# Side-chain replacements in a minibinder against SoxY

Target, the sulfur-oxidizing protein SoxY: MQWLRLICLAALCSALPARAAPAGDPFNSPLWPNMHKLMLGGGKVVFDPKVKVTIPERVEDGHFVPVTVDARELGEVRELVLFADYNPIPRALRYQPLAAQPRLSVAMRVNQATPIRAAALDGKGVWHVSGQWLDAPGGGCALPSQTRSTTDWNSLLGRVSGRAWREDGALRVRLGVMHPMDTGLVSNVARFNIEQLDIRDADNRLLARLETDASLAENPLFTLHLRPTPTPLLRASSQDNDGNHYTATLPLAP

Starting minibinder, 91 residues: DELLLEALKIAREQIKKEIKELKTQLKDADKNSEFTEEEHPDASPEKKRHHKKAFEISRKQVLKKIKAKRIQLAIMIILIILLTIAIKKEQ

The predicted pose of the binder on its target:
């Protein structure tokens, strides 16, 4: 009886839920105060594991780091910010889900090992911050994009393709844009990036908005999840920092 | 002992929830690792292969976590059974 009690207590200790939200920054990043001010306007923050950030623990190539963020456990989310503390361009995107679920997938460029963070603003004006440490080699933001070496890239620039279909009680949207997403950190290559991507319904109502930065990987592929809506199609519109506008119509699959 | 049994049952349900969350992460990684020409203008076989390779590390990490949690769940179930039997024998 006593040995069984000890074994059970040991098992409970090993199964302890991760649990209580950390009181402070779990990474002890020296740049966290700067990120708090620059990304979140110095607003109220709790560090909250309900914001799920999924990344590889390590990459060999910082040019393409897949990131998935899921903040649905918070309920209402007004916006979501994805950033990396130690990147020369720390913000990857700001996402206003509006009529979408507060989750997305995209790839980032990272320039070194860094926390990858997501901050979700709840309906009460509190930022719920989470993240994962990425182990990465240097220089991912300082390498030229390979898009420009594609044979006919000028005729492909800004092409938007995508599809939307019903899945798991949502409209899953996958949408790609042909764009180099140049960081401005490569000699003789100016910063050139998509700045905004909007998803609208057939009546031109805004369903989701992304503000995007040059720390996204080139030729970005976005995955979003819209709440069900009675629209026969979706409209995607985007612009870059050179004033180019890109549009596409995405039919809803049956 | 009754309190300990209830704590084990709570831990079992937490482990089940964690496995479900990891399975969702795995499903998302599998879905996101591939794309079609309809989804992106640059859908060459080389680009698709590069995209899939970038997700492979995350996928392997999630699979490893699921396996570890399944072992932990099995141990928890065994301990619940053993403690239940021991409590009944003392009655």
């Amino acid at each position: 009886m006593q040995w069984l009690r000890l074994i059970c207590l040991a098992a409970l200790c090993s199964a302890l839920p991760a649990r209580a939200a950390p009181a402070g920054d779990p990474f002890n990043s020296p740049l966290w105060p700067n990120m708090h001010k620059l990304m979140l306007g110095g607003g109220k923050v709790v560090f909250d594991p309900k914001v799920k950030v999924t990344i590889p623990e390590r990459v060999e190539d910082g040019h393409f780091v897949p990131v998935t963020v899921d903040a649905r456990e918070l309920g209402e989310v007004r916006e979501l910010v994805l950033f990396a503390d130690y990147n020369p361009i720390p913000r990857a995107l700001r996402y206003q889900p509006l009529a979408a679920q507060p989750r997305l997938s995209v790839a980032m460029r990272v320039n070194q090992a860094t926390p990858i963070r997501a901050a979700a603003l709840d309906g009460k004006g509190v930022w719920h911050v989470s993240g994962q440490w990425l182990d990465a080699p240097g220089g991912g933001c300082a390498l030229p994009s390979q898009t420009r070496s594609t044979t006919d890239w000028n005729s492909l620039l800004g092409r938007v393709s995508g599809r939307a279909w019903r899945e798991d009680g949502a409209l899953r949207v996958r949408l790609g844009v042909m764009h180099p997403m140049d960081t401005g950190l490569v000699s003789n290559v100016a910063r050139f990036n998509i700045e905004q991507l909007d998803i609208r319904d057939a009546d031109n109502r805004l369903l989701a908005r992304l503000e995007t930065d040059a720390s996204l990987a080139e030729n970005p592929l976005f995955t979003l999840h819209l709440r069900p809506t009675p629209t026969p199609l979706l409209r995607a519109s985007s612009q870059d920092n050179d004033g180019n506008h890109y549009t596409a119509t995405l039919p809803l699959a049956p | 002992d009754e309190l300990l049994l209830e704590a084990l049952k709570i831990a079992r349900e937490q482990i089940k929830k964690e496995i479900k969350e990891l399975k969702t992460q795995l499903k998302d990684a599998d879905k996101n690792s591939e794309f079609t020409e309809e989804e992106h203008p640059d859908a060459s076989p080389e680009k698709k292969r590069h995209h899939k390779k970038a997700f492979e590390i995350s996928r392997k990490q999630v699979l490893k976590k699921i396996k570890a949690k399944r072992i932990q769940l099995a141990i928890m179930i065994i301990l619940i059974i053993l403690l239940t039997i021991a409590i009944k024998k003392e009655q």

The binder's two helices lay across a SoxY sheet bearing nonpolar residues (Phe64, Pro66, Leu221) and arginines (Arg163, Arg172, Arg174), and also met the target's N-terminal helix. All structures and effects on binding were computed, not measured.

## N32F+E39M

The N32F+E39M mutant was predicted to bind far more tightly than the starting design and became the current lead. Binder Asn32 had hydrogen-bonded to target Ser105, Arg172 and Arg174, whereas Phe32 lay against Pro66, Ser105, Val106 and Leu221. At binder position 39, salt bridges to target Arg163 and Arg174 gave way to methionine contact with Leu221. Covering nonpolar surface probably outweighed the lost polar bonds, although neither replacement could be credited alone.

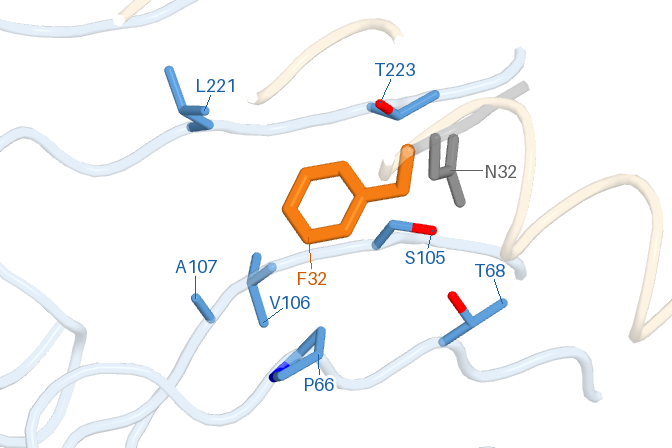
N32F near target Pro66, Ser105, Val106 and Leu221, with the old side chain gray, the new one orange and target residues blue. Dashes in these pictures mark polar contacts in a single prediction; some don't hold up in repeat predictions, and the text doesn't count them.

## A29V

With A29V, the modelled interaction got stronger, and the replacement was kept. Ala29, in the binder's first helix, had only grazed target Thr68; valine lightly touched Thr54 as well. Its branched side chain may have filled the space beside these threonines better, though such light contacts explained little.

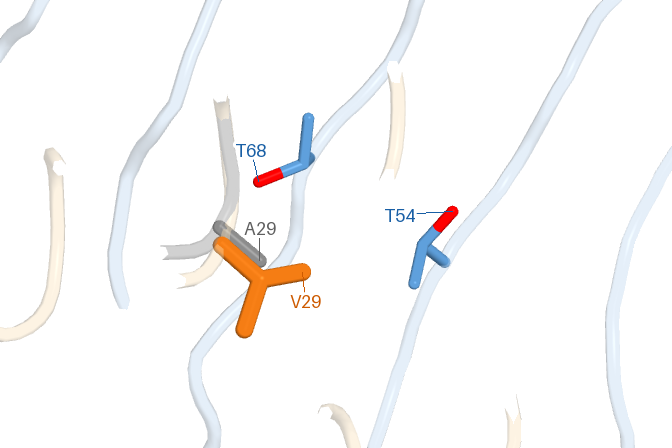
A29V beside target Thr54 and Thr68.

## E21S+K31D

Adding E21S+K31D was expected to help, and this mutant became the current lead. Both replacements removed like-charge pairings along the first helix. Binder Glu21 had sat near target Glu73, which the neutral serine only brushed. Binder Lys31 had paired with target Glu167 but lay close to Arg172 and Arg174; aspartate instead formed a salt bridge with Arg172. Better charge matching was a plausible cause, with each position's share unresolved.

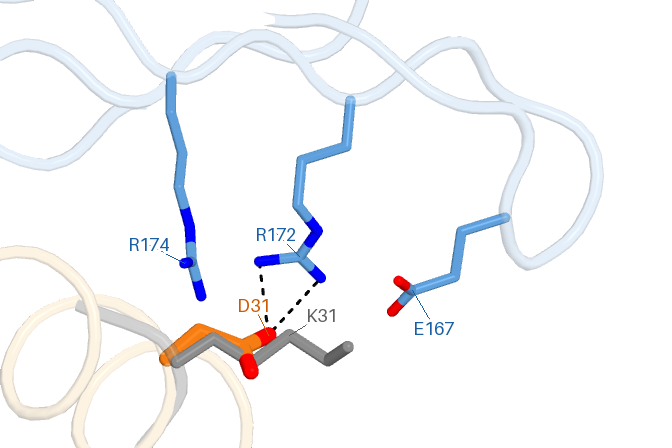
K31D with target Glu167, Arg172 and Arg174.

## D28K+D31L

The D28K+D31L mutant was predicted to bind much worse than the current lead and was dropped. Binder Asp28 and Asp31 had formed salt bridges with target Arg103 and Arg172, respectively, and both were lost. Binder Lys28 reached additional target residues, including a hydrogen-bond partner in Thr223, while Leu31 still lay against target Arg172. These contacts apparently could not offset a more positive binder surface facing arginines, though the two replacements were not separated.

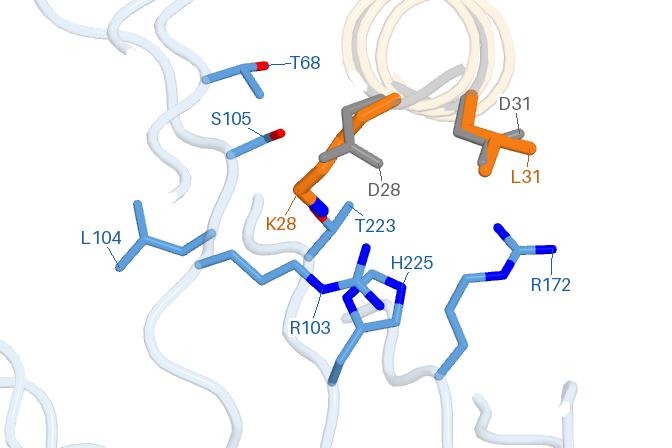
D28K+D31L among target Thr68, Arg103, Arg172 and Thr223.

## F35L+H50R

F35L+H50R left predicted binding about the same, so the current lead stood. Leucine at binder position 35 kept phenylalanine's contacts with target Arg174 and Leu221 but lost Leu175. In the second helix, binder His50 had rested against target Asp61, and arginine made this a salt bridge. The replacements may each have been neutral or may have offset one another.

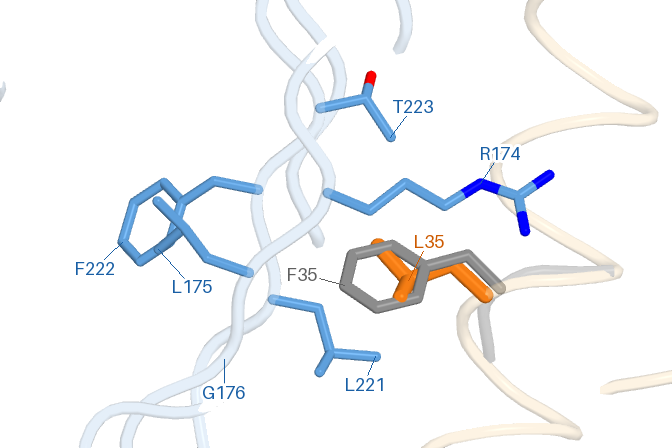
F35L near target Arg174, Leu175 and Leu221.

## T36D+H51R

The modelled interaction was essentially unchanged by T36D+H51R, which was not retained. Both binder positions touched target Phe64 before and after, and Asp36 also reached target Leu221. Neither new charge found a salt-bridge partner on this nonpolar patch, perhaps explaining the lack of gain.

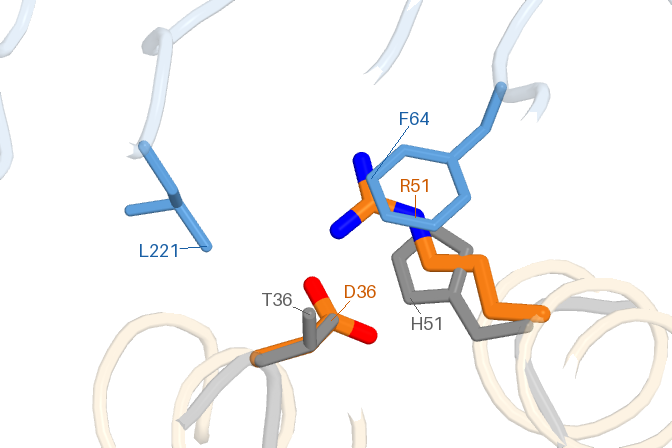
T36D+H51R beside target Phe64 and Leu221.

## I15K

I15K was expected neither to help nor to hurt and was set aside. Ile15, in the binder's first helix, had no consistent contact with SoxY, and lysine only skimmed target Ala15. The position seemed too peripheral to matter much.

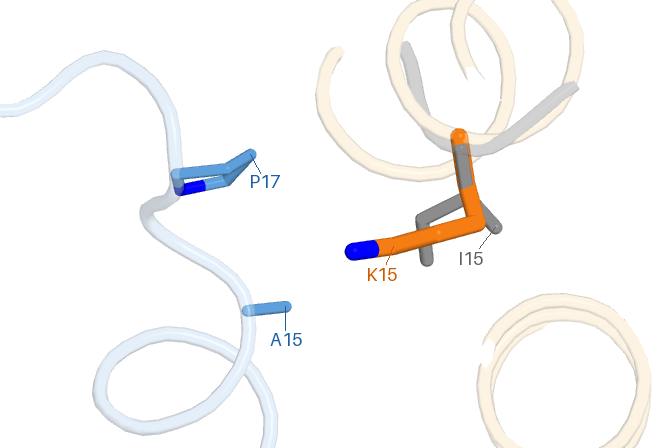
I15K near target Ala15 and Pro17.

## F32L

The F32L mutant was predicted to bind about as well as the current lead, which kept Phe32. Leucine preserved contact with target Pro66, Ser105 and Val106 while giving up Ala107 and Leu221. This suggested that a sizeable nonpolar side chain sufficed here, with no need for an aromatic ring.

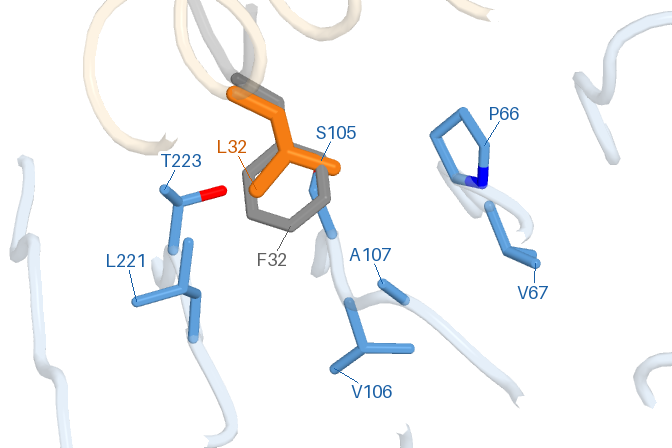
F32L among target Pro66, Ser105, Val106, Ala107 and Leu221.

## M39T

M39T made no appreciable difference to predicted binding and was not adopted. Threonine, like methionine, touched target Leu221 from the end of the binder's first helix. Methionine's length therefore appeared dispensable.

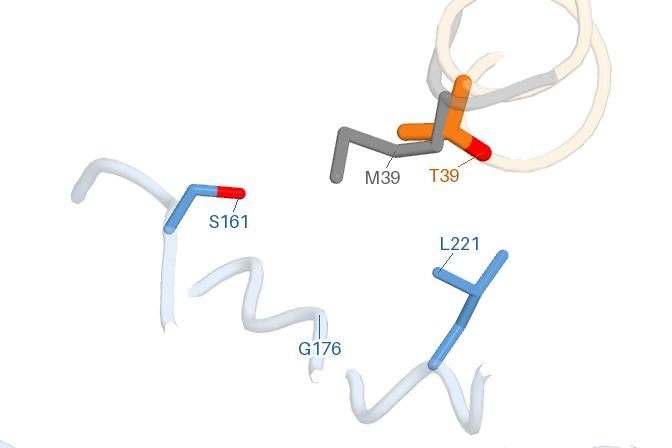
M39T with target Ser161, Gly176 and Leu221.

## K27L+L82E

Predicted binding held steady with K27L+L82E, and the current lead remained. Binder Lys27 had formed salt bridges with target Glu167 and Asp168 while lying near Arg172; leucine had no lasting contact, so attraction and repulsion may have disappeared together. In the second helix, binder Glu82 rested on target Leu4 as leucine had, presumably through its methylene groups.

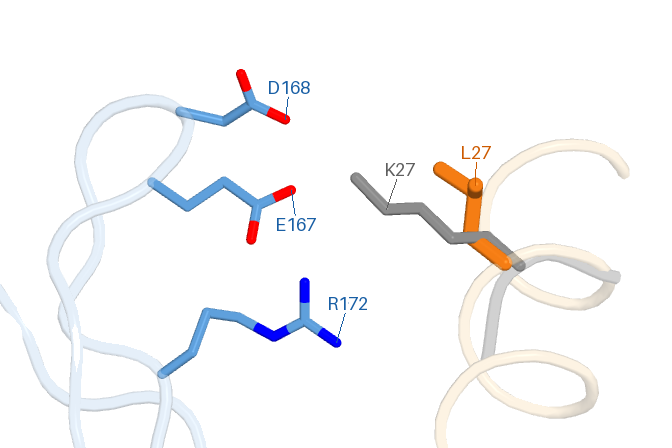
K27L near target Glu167, Asp168 and Arg172.

## F35L+K47S

The F35L+K47S mutant roughly matched the current lead in modelled binding and was not carried forward. Binder Leu35 again retained target Arg174 and Leu221 but not Leu175. Serine at binder position 47 kept a hydrogen bond to target Gln146 and lost lysine's salt bridge with Glu218, suggesting that this bridge was not essential.

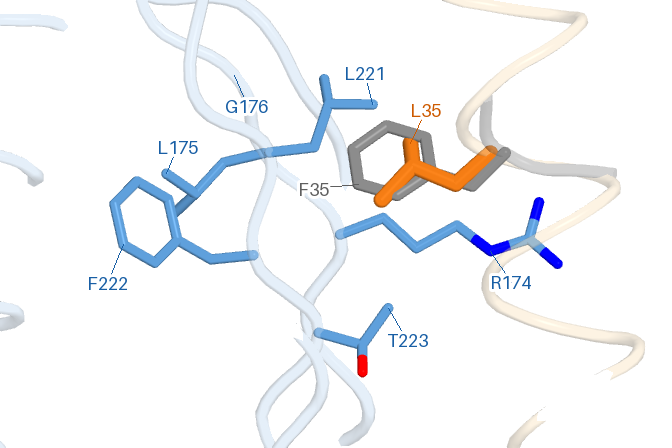
F35L beside target Arg174, Leu175, Leu221 and Thr223.

## A7I+M76E

A7I+M76E had little effect on the modelled interaction, and neither replacement was kept. Both faced the target's N-terminal helix. Binder Ile7 met target Leu12 just as alanine had. Binder Met76 had rested on target Ala11, whereas glutamate made only glancing contact with Ala11, Leu12 and Ala15. This region appeared tolerant of changes in size and charge.

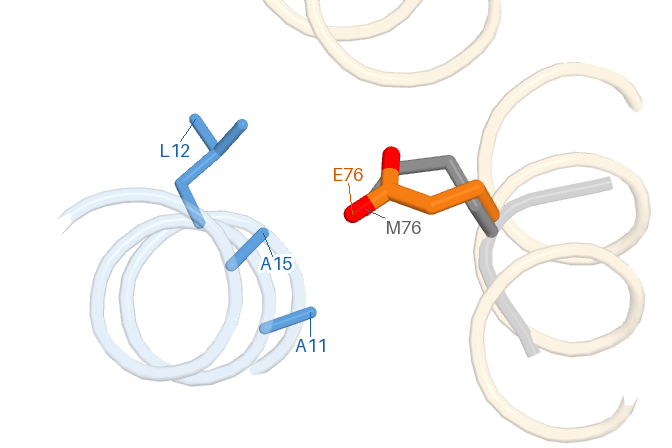
M76E with target Ala11, Leu12 and Ala15.

## A86L

With A86L, the binder was predicted to bind about as tightly as before, so the current lead stayed. Near the end of the second helix, binder Ala86 had touched target Met1, and leucine reached Leu4 too. Extra nonpolar contact at the tip of the target chain seemed to count for little.

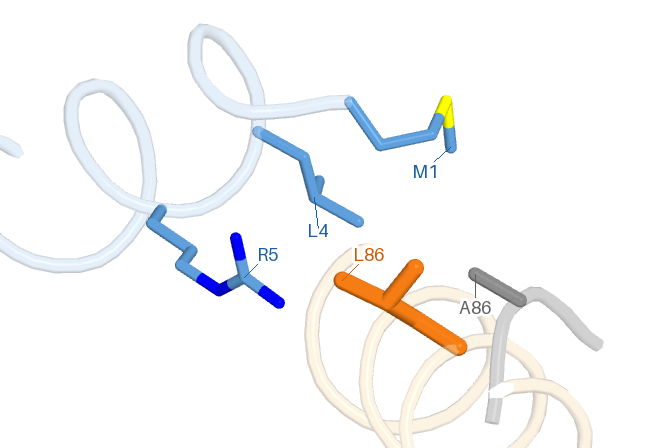
A86L near target Met1, Leu4 and Arg5.

## F35K+I57W

The modelled interaction got far weaker with F35K+I57W, and the mutant was discarded. Binder Phe35 had nestled against target Arg174, Leu175 and Leu221. Lysine lost both leucine contacts and brought positive charge close to target Arg163 and Arg174, while binder Glu34 and Glu38 lost their salt bridges to the latter. Tryptophan at binder position 57 kept isoleucine's contacts with target Pro56 and Arg58. Lys35 was thus the likelier cause, although harm from the bulky tryptophan could not be excluded.

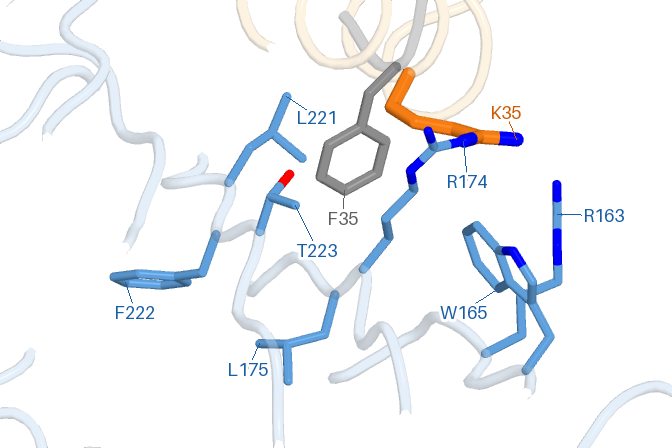
F35K among target Arg163, Arg174, Leu175 and Leu221.

## E21S+A29V+K31D+N32F+E39M

The best design overall combined these replacements and was predicted to bind far better than the starting design, with a confidently modelled interface.

Final sequence: DELLLEALKIAREQIKKEIKSLKTQLKDVDDFSEFTEEMHPDASPEKKRHHKKAFEISRKQVLKKIKAKRIQLAIMIILIILLTIAIKKEQ

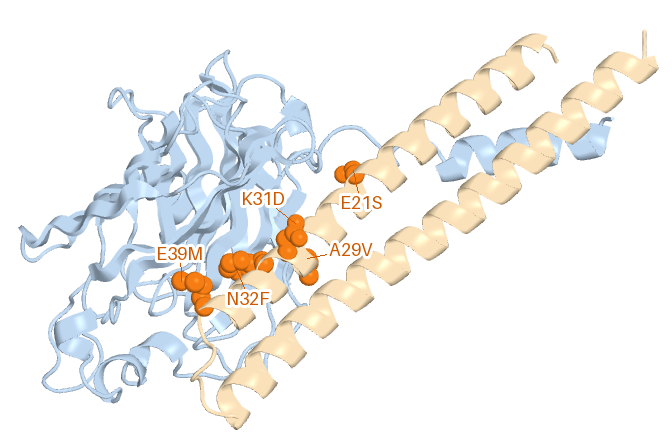
The final complex, with SoxY pale blue, the binder pale orange and side chains differing from the start as orange spheres.

The predictions favored a first helix that covered SoxY's nonpolar sheet surface and complemented the surrounding arginines. Binder positions 32 and 35 suited sizeable nonpolar side chains, phenylalanine or leucine, facing target Pro66 and Leu221, respectively. Binder position 39 accepted methionine or threonine, and valine outperformed alanine at 29. The favored charge pattern placed acids at binder positions 28, 31, 34 and 38, opposite target Arg103, Arg172, Arg174 and Arg163, and a neutral residue at binder position 21, near target Glu73.

The second helix supplied contacts with target Pro56, Phe64 and Pro66, but no mutant involving it improved predicted binding, nor did replacements facing the target's N-terminal helix. The main pattern to avoid, inferred from paired replacements, was trading the binder's acidic or nonpolar contacts for positive charge near the target's arginines, as with lysine at binder position 28 or 35.